# Mutating a nanobody against a flavodoxin-like protein

Our target was a flavodoxin-like domain-containing protein from Corynebacterium.

Target sequence: MRPCLLVVHHSPTHTLRAATDTVLRAAEAAAAEINATLPAERHLEVRERDALEPDATELLGASALLFGTSANFGYISGALKHYFDSTYLQVTTDESYTARAVPFGYWIRGGYDTTGAQKAMDAITTGYGWTMASSPVCFTGDPVPHSDDLRALAENTVGAWYAALD

Starting nanobody, numbered sequentially rather than by an antibody scheme: QVQLQESGGGLVQPGGSLRLSCAASGSTLSSFNVGWYRQPPGKQREWVATILNPDRAFYADSVKGRFAISRDNAKNTVYLQMNDLKPEDTAVYYCNAKLDDERSWGQGTQVTVSS

Structure prediction before any mutation:
Amino acid sequence: MRPCLLVVHHSPTHTLRAATDTVLRAAEAAAAEINATLPAERHLEVRERDALEPDATELLGASALLFGTSANFGYISGALKHYFDSTYLQVTTDESYTARAVPFGYWIRGGYDTTGAQKAMDAITTGYGWTMASSPVCFTGDPVPHSDDLRALAENTVGAWYAALD
Amino acid sequence: QVQLQESGGGLVQPGGSLRLSCAASGSTLSSFNVGWYRQPPGKQREWVATILNPDRAFYADSVKGRFAISRDNAKNTVYLQMNDLKPEDTAVYYCNAKLDDERSWGQGTQVTVSS
């Protein structure tokens, strides 16, 4: 099975989608650059997953992870919470799964404040045990001024995957 | 098989700079993707930076903006320029060369950042 960077998000507004697209484009570009130096069976696929359509088997098979969320009323989006609630037990009880070998990152866009959403993401991802590949990108307002940080998040996560590749 | 030797480590004060070298023999590095890794005291080895064939570089978050990886094919050498060094950069630094299934590691060079 091809390695996969799984990008899980729910982006129902233009503002959330703009941030998501910046991350996806940067991840795809970084994967393409790395893949040009690899045999086909090692090529990293960038895959998008709507958080409202959870798939725990897909999550178990991912080689790297990125999560995107709004900050709603001091918490993550209900869609991303649903994704975690739907996948947590199957993933964290699979004895063959080595979460610490999986690099991850996340971004949060809020209207006013992202600190509660960030605390939630940190608590949840600690429960899974994945390895943080890049500082989270947490911001309010327009995503355009944060584009370099969003691109770096994606690039660092892909780079961390490649650095661990045998 | 390519053989790698790191050099350029040493003791430096916080805020200082060092340049590490990864010199290759037995084969040319020009076809390899080359990475720097470090092992802090009592910790697992961690990734620092990678330079793809020919020159695309990727960096771990903790060193981005402070470290620069580069390649000099004429000297068969890859460099790691380390600026604005911090105590948490203290580690043994290793280079690694990857081509297809071939993997080679250097012996390591110690970097100590202490006031």

Every structure and binding effect here was predicted by computation, and none was measured.

## Mutant 1

We began in the binder's CDR2 with p.Leu52Phe, p.Arg56Pro and p.Phe58Leu. Leu52 and Phe58 had covered target Ile34 and its neighbours, while Arg56 formed salt bridges with target Glu33 and Glu155.

The mutant was predicted to bind far worse. It could not be placed reliably on the target, so we can only suspect the cause: proline cannot supply those salt bridges.

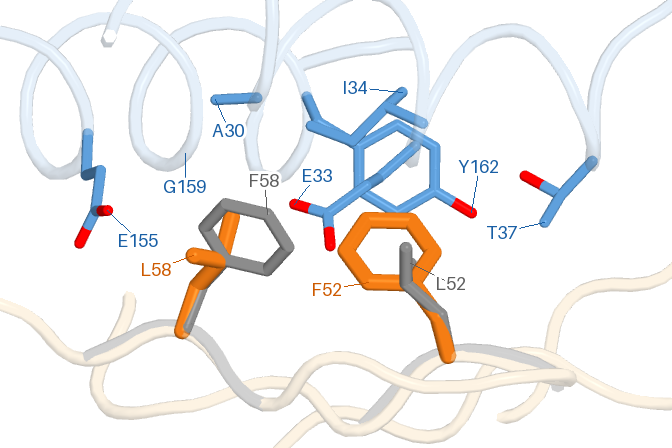
Here p.Phe58Leu and p.Leu52Phe are overlaid on the earlier pose near target Ile34 and Tyr162, with old side chains gray, new ones orange and target residues blue. Each close-up shows one of several predicted models, with close polar atoms joined by dashes; a bond that most other predictions lack is treated as absent in the text.

## Mutant 2

Back on the starting design, p.Tyr59Ala removed a ring from a residue that only grazed target Asn156.

Predicted binding weakened sharply. Yet alanine still grazed Asn156, and binder Lys64 even gained a hydrogen bond to it. The contacts did not explain the loss; perhaps the larger side chain supported the nanobody itself.

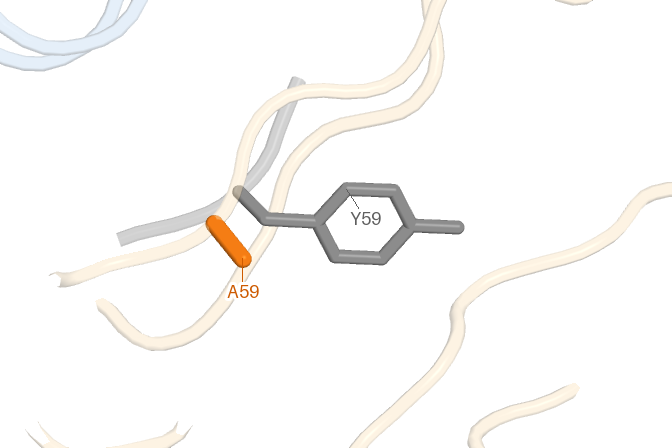
The site of p.Tyr59Ala is shown with no target residue close enough to draw.

## Mutant 3

Next came p.Asn53Thr, p.Arg56Leu and p.Lys98Arg. Asn53 had no steady partner, Arg56 had its salt bridges, and Lys98 hydrogen-bonded to the target backbone at Tyr162, Ala163 and Leu165.

This combination was predicted to be very harmful. Thr53 made only glancing contact, Arg98 traded the Ala163 bond for packing on Leu165, and Leu56 lay against target Glu33 with both bridges gone. Losing that charge pairing was a plausible cause, though not isolated.

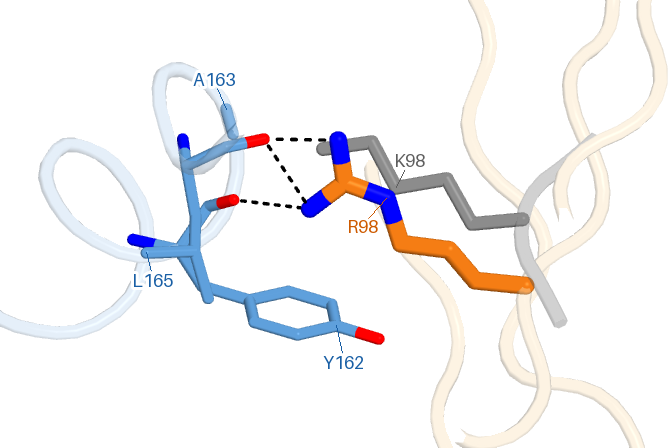
The mutation p.Lys98Arg appears beside target Tyr162, Ala163 and Leu165.

## Mutant 4

In CDR3, p.Asp101Tyr replaced an aspartate that scarcely reached target Arg42.

It was predicted to strengthen binding, and this became the running best. Tyrosine rested against target Pro39 and Arg42 and hydrogen-bonded to target Glu41. Its longer reach probably helped, offering a ring for packing and a hydroxyl for polar partners.

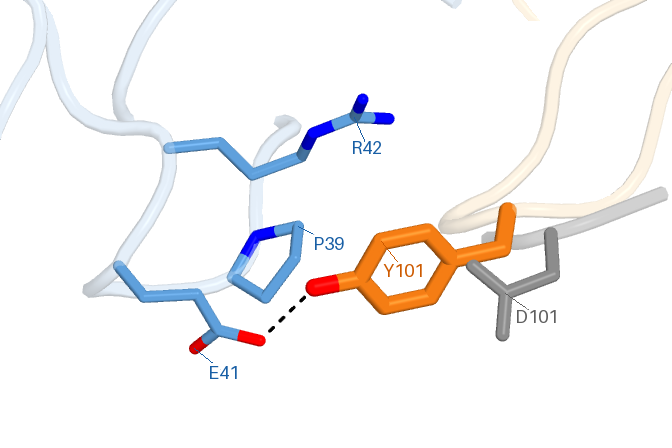
Target Pro39, Glu41 and Arg42 surround p.Asp101Tyr.

## Mutant 5

Keeping Tyr101, the next mutant added p.Pro54Ser, p.Ala57Leu and p.Asp100Met. Pro54 and Ala57 had no steady contacts, and Asp100 merely brushed target Pro39 and Arg42.

The trio was predicted to bind better, and all three mutations were carried forward. Ser54 hydrogen-bonded to target Glu33, while Leu57 found no partner. Met100 lay along target Thr37, Leu38 and Pro39, with a backbone-to-backbone hydrogen bond to Thr37. Either new foothold could have contributed.

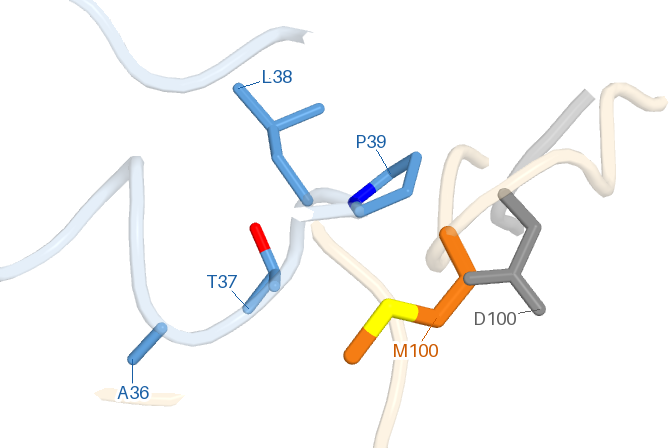
The mutation p.Asp100Met sits beside target Thr37, Leu38 and Pro39.

## Mutant 6

Now p.Phe58Leu and p.Lys98Arg came together. Phe58 had touched target Ala30, Ile34, Glu155 and Gly159, and Lys98 still held the target backbone at Tyr162, Ala163 and Leu165.

The pair was predicted to be helpful and joined the running best. Leu58 kept only Glu155 and Gly159, but the backbone of binder Tyr59 gained a hydrogen bond to target Asn156. Arg98 packed against Tyr162 and Leu165 and bonded to the target backbone at Leu165 and Asp166, perhaps outweighing repulsion from target Arg42. Notice that both mutations had appeared in losing combinations, so a group's result need not apply to each member.

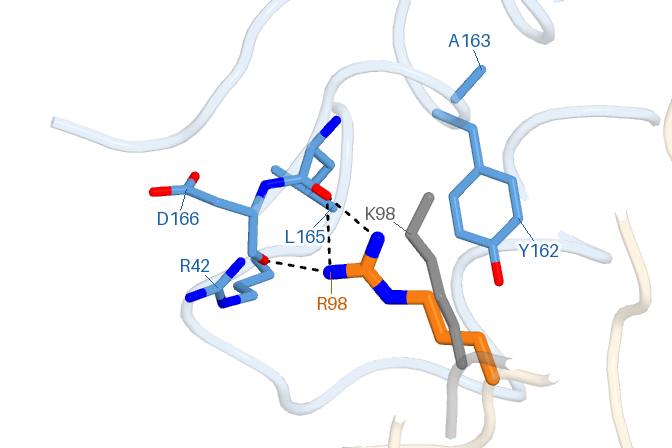
Here p.Lys98Arg appears with target Arg42, Tyr162, Leu165 and Asp166.

## Mutant 7

This mutant combined p.Asn53Thr, p.Leu58Phe and p.Arg103Gln. Asn53 had grazed target Thr37, Leu58 touched target Glu155 and Gly159, and Arg103 bonded to the backbone of target Leu165.

Binding was predicted to weaken. Phenylalanine recovered its broader packing, but Gln103 lacked the Leu165 bond, and binder Tyr59 lost its bond to target Asn156. Apparently, extra packing did not compensate.

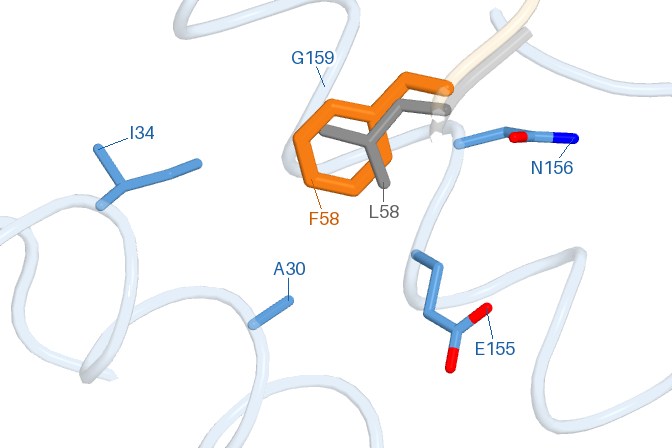
The reversal p.Leu58Phe is shown near target Ala30, Ile34, Glu155 and Gly159.

## Mutant 8

What about one extra methylene? In CDR1, p.Asn33Gln lengthened a residue that both packed against and hydrogen-bonded to target Thr37 and Tyr162.

The prediction was much weaker binding. Glutamine reached the backbone of target Glu33 but lost the Tyr162 hydrogen bond, and binder positions 58, 59 and 98 each lost a contact. That suggested a snug site where extra length disturbed the wider interface.

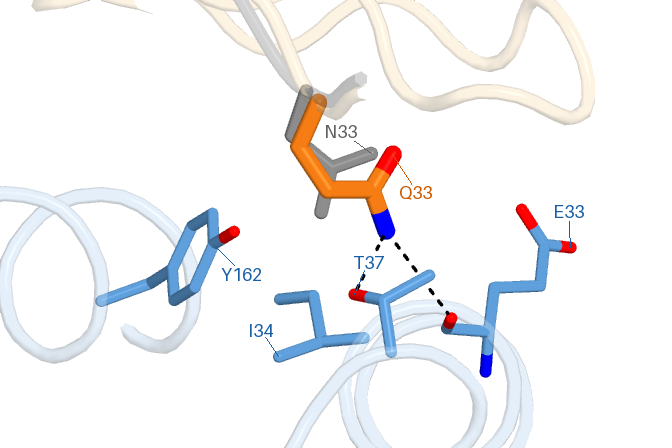
Target Glu33, Thr37 and Tyr162 frame p.Asn33Gln.

## Mutant 9

Then came p.Leu52Ile, p.Leu58Ile and p.Tyr101Trp. The old residues had touched, respectively, target Ile34, target Glu155 and Gly159, and target Pro39 and Glu41.

Together they were predicted to weaken binding greatly. Ile52 kept its contact, Ile58 lost Glu155, and Trp101 packed more widely without the Glu41 hydrogen bond. Binder Tyr59 and Arg103 also lost hydrogen bonds, so several losses may have accumulated.

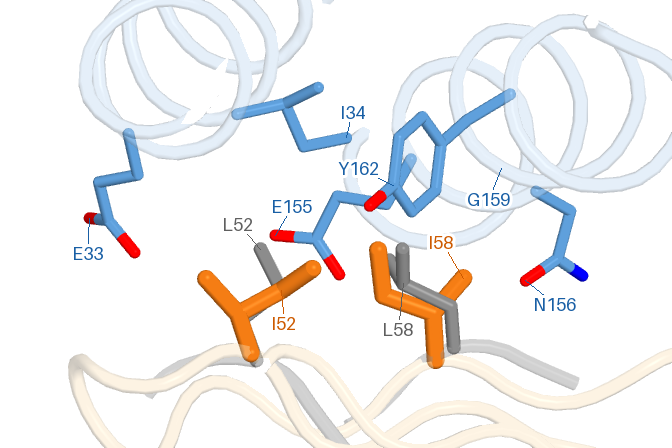
Both p.Leu58Ile and p.Leu52Ile appear near target Ile34, Glu155 and Gly159.

## Mutant 10

Consider p.Tyr59Trp with p.Leu99Glu. Tyr59 had bonded through its backbone to target Asn156, and Leu99 leaned on target Thr37.

These were predicted to be harmless but brought no clear gain, so the running best stood. Trp59 kept the bond, as a backbone contact would allow. Glu99 only skimmed Thr37, suggesting that leucine's packing there mattered little.

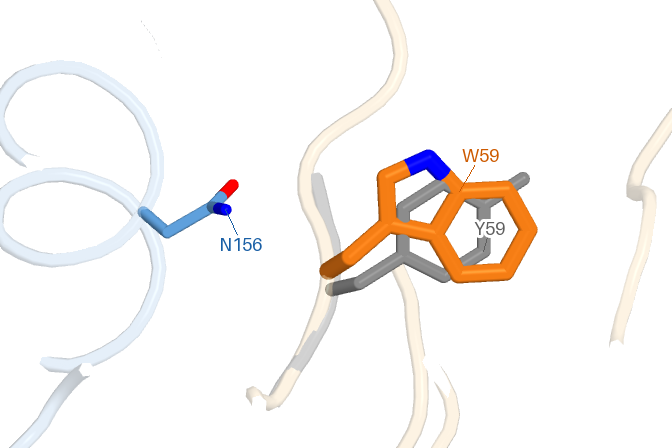
The mutation p.Tyr59Trp is drawn beside target Asn156.

## Mutant 11

With p.Leu58Tyr and p.Arg98Lys, we revisited the leucine on target Glu155 and Gly159 and the arginine holding the target's C-terminal residues.

This mutant was predicted to bind much worse. Tyr58 exchanged Gly159 for target Ala30, and Lys98 bonded to the target backbone at Ala163 instead of Leu165 and Asp166. Binder Tyr59 again lost its hydrogen bond. The pair plausibly undid the arrangement gained in mutant 6.

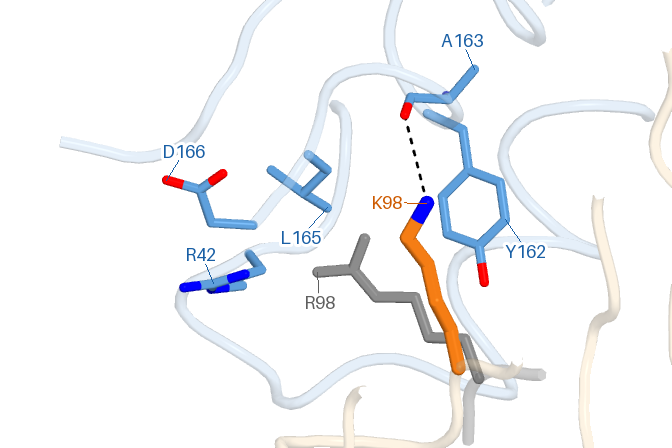
Here p.Arg98Lys lies near target Tyr162, Ala163, Leu165 and Asp166.

## Mutant 12

All three CDRs changed with p.Asn33Ser, p.Leu58Val and p.Arg98Tyr. Asn33 had held target Thr37 and Tyr162, Leu58 touched target Glu155 and Gly159, and Arg98 gripped the target's tail.

Predicted binding was far weaker, and no trustworthy complex emerged. Disrupted hydrogen bonding was one possibility, but we had no new contacts to inspect.

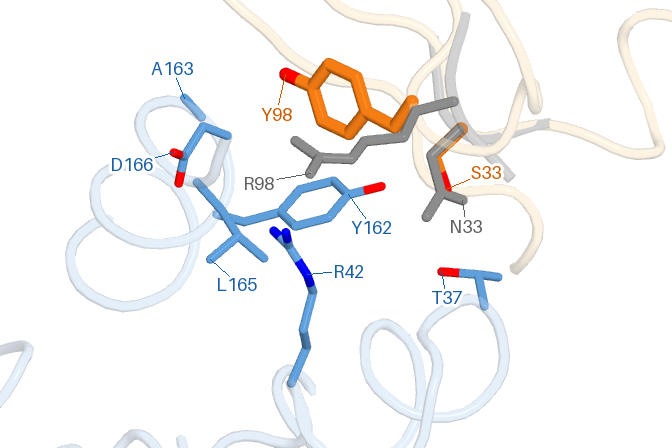
Overlaid on the earlier pose, p.Arg98Tyr and p.Asn33Ser appear near target Thr37, Tyr162 and Leu165.

## Mutant 13

On its own, p.Tyr59Lys replaced the tyrosine whose backbone bonded to target Asn156.

Predicted binding was essentially unchanged, and the running best kept tyrosine. Lysine preserved the bond. Recalling tryptophan and alanine, we might infer that this position needed some bulk but no ring, although alanine was tried in an earlier design.

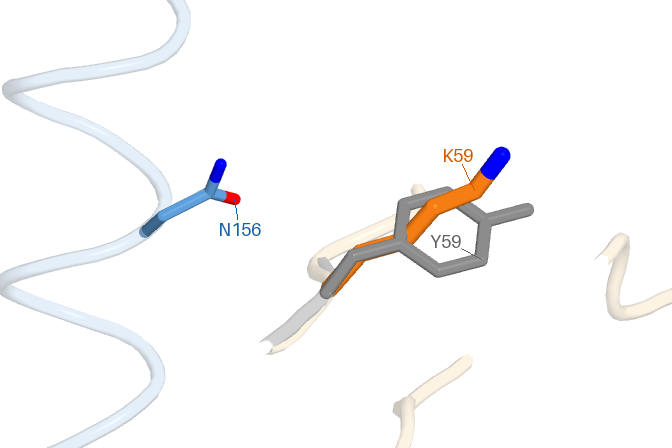
Target Asn156 is shown beside p.Tyr59Lys.

## Mutant 14

Next, p.Leu58Ile alone moved a branch in the side chain resting on target Glu155 and Gly159.

It was predicted to be harmful. Isoleucine kept only Gly159, and binder Tyr59 lost its bond to target Asn156. Branching nearer the backbone probably fitted this target helix less well.

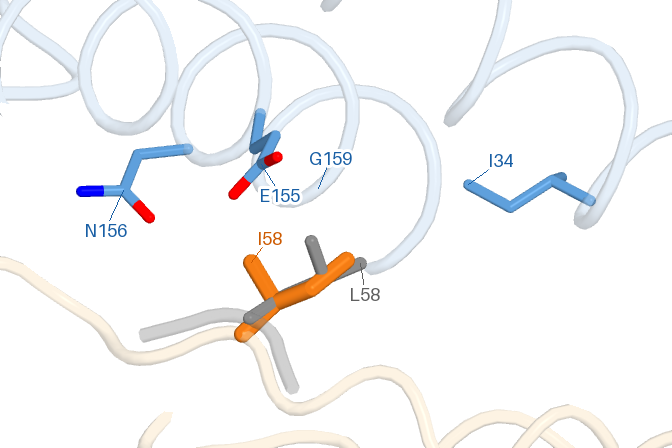
The mutation p.Leu58Ile faces target Glu155, Asn156 and Gly159.

## Mutant 15

The mutations p.Asn33Leu and p.Leu58Asn swapped two chemistries. Asn33 had hydrogen-bonded to target Thr37 and Tyr162, while Leu58 packed against target Glu155 and Gly159.

The swap was predicted to weaken binding severely, leaving the binding geometry uncertain. Leucine's side chain cannot hydrogen-bond, and asparagine offers less nonpolar surface; either might have mattered.

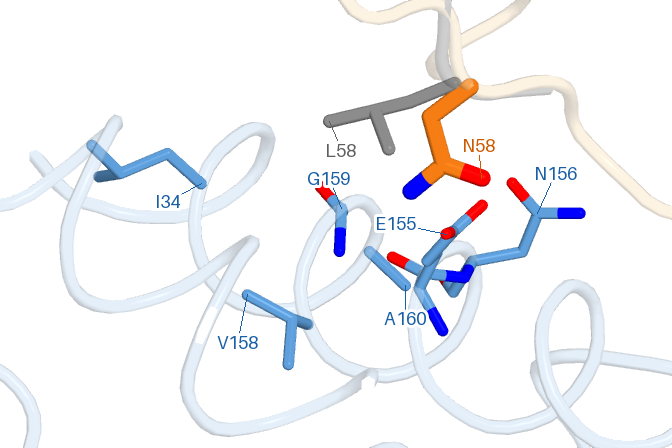
Here p.Leu58Asn is superimposed on the earlier pose near target Glu155 and Gly159.

## Mutant 16

Both p.Asn53Pro and p.Leu99Tyr lay near target Thr37, which Asn53 had brushed and Leu99 had packed against.

The mutant was predicted to bind worse. Both new residues packed against Thr37, while binder Ser54 lost its packing on target Glu33. That loss had been tolerated in mutant 10, so the contacts gave no clear explanation.

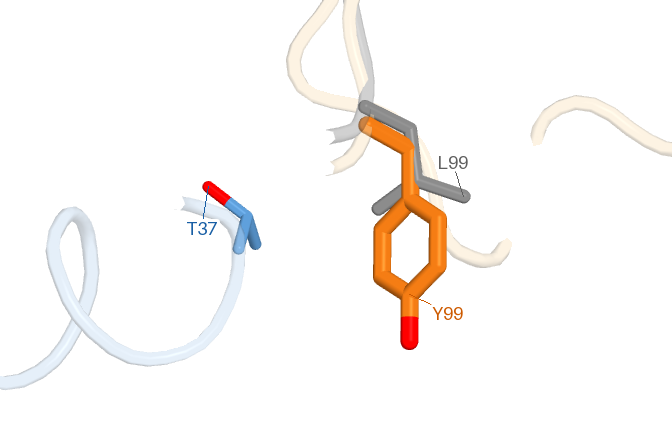
The mutation p.Leu99Tyr appears beside target Thr37.

## What the predictions favored

The overall best was mutant 6, predicted to bind far better than the start. It carried p.Pro54Ser, p.Ala57Leu, p.Phe58Leu, p.Lys98Arg, p.Asp100Met and p.Asp101Tyr.

Final sequence: QVQLQESGGGLVQPGGSLRLSCAASGSTLSSFNVGWYRQPPGKQREWVATILNSDRLLYADSVKGRFAISRDNAKNTVYLQMNDLKPEDTAVYYCNARLMYERSWGQGTQVTVSS

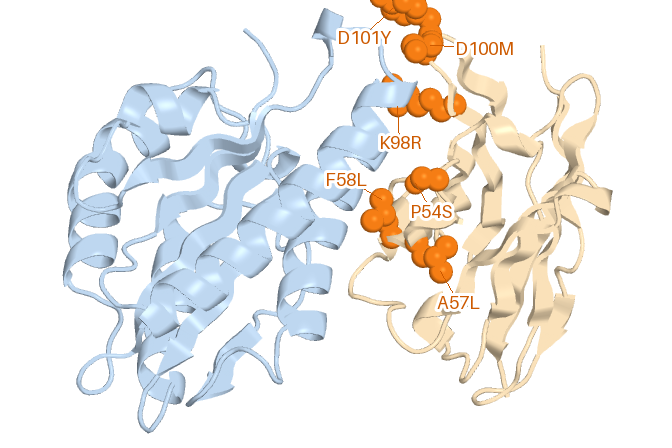
The final complex shows the target in pale blue and the binder in pale orange, with changed side chains as orange spheres.

So what did this target want? Along its helices, the predictions favored a short amide at binder position 33, leucine at 58 and, less certainly, a positive charge at 56 facing target Glu33 and Glu155. Binder Leu52 and Ser54 added packing and a hydrogen bond. Framework residues Tyr37, Trp47 and Asp61 also made contact but were never varied.

In CDR3, the predictions favored tyrosine at 101 and methionine at 100 around target Pro39, and arginine at 98 and 103 holding the backbone of the target's tail. Of these, only Tyr101 was tested alone.

They argued against lengthening binder Asn33, putting isoleucine at 58 or shrinking 59 to alanine, and against combinations that removed Arg56 or gave up hydrogen bonds for broader packing.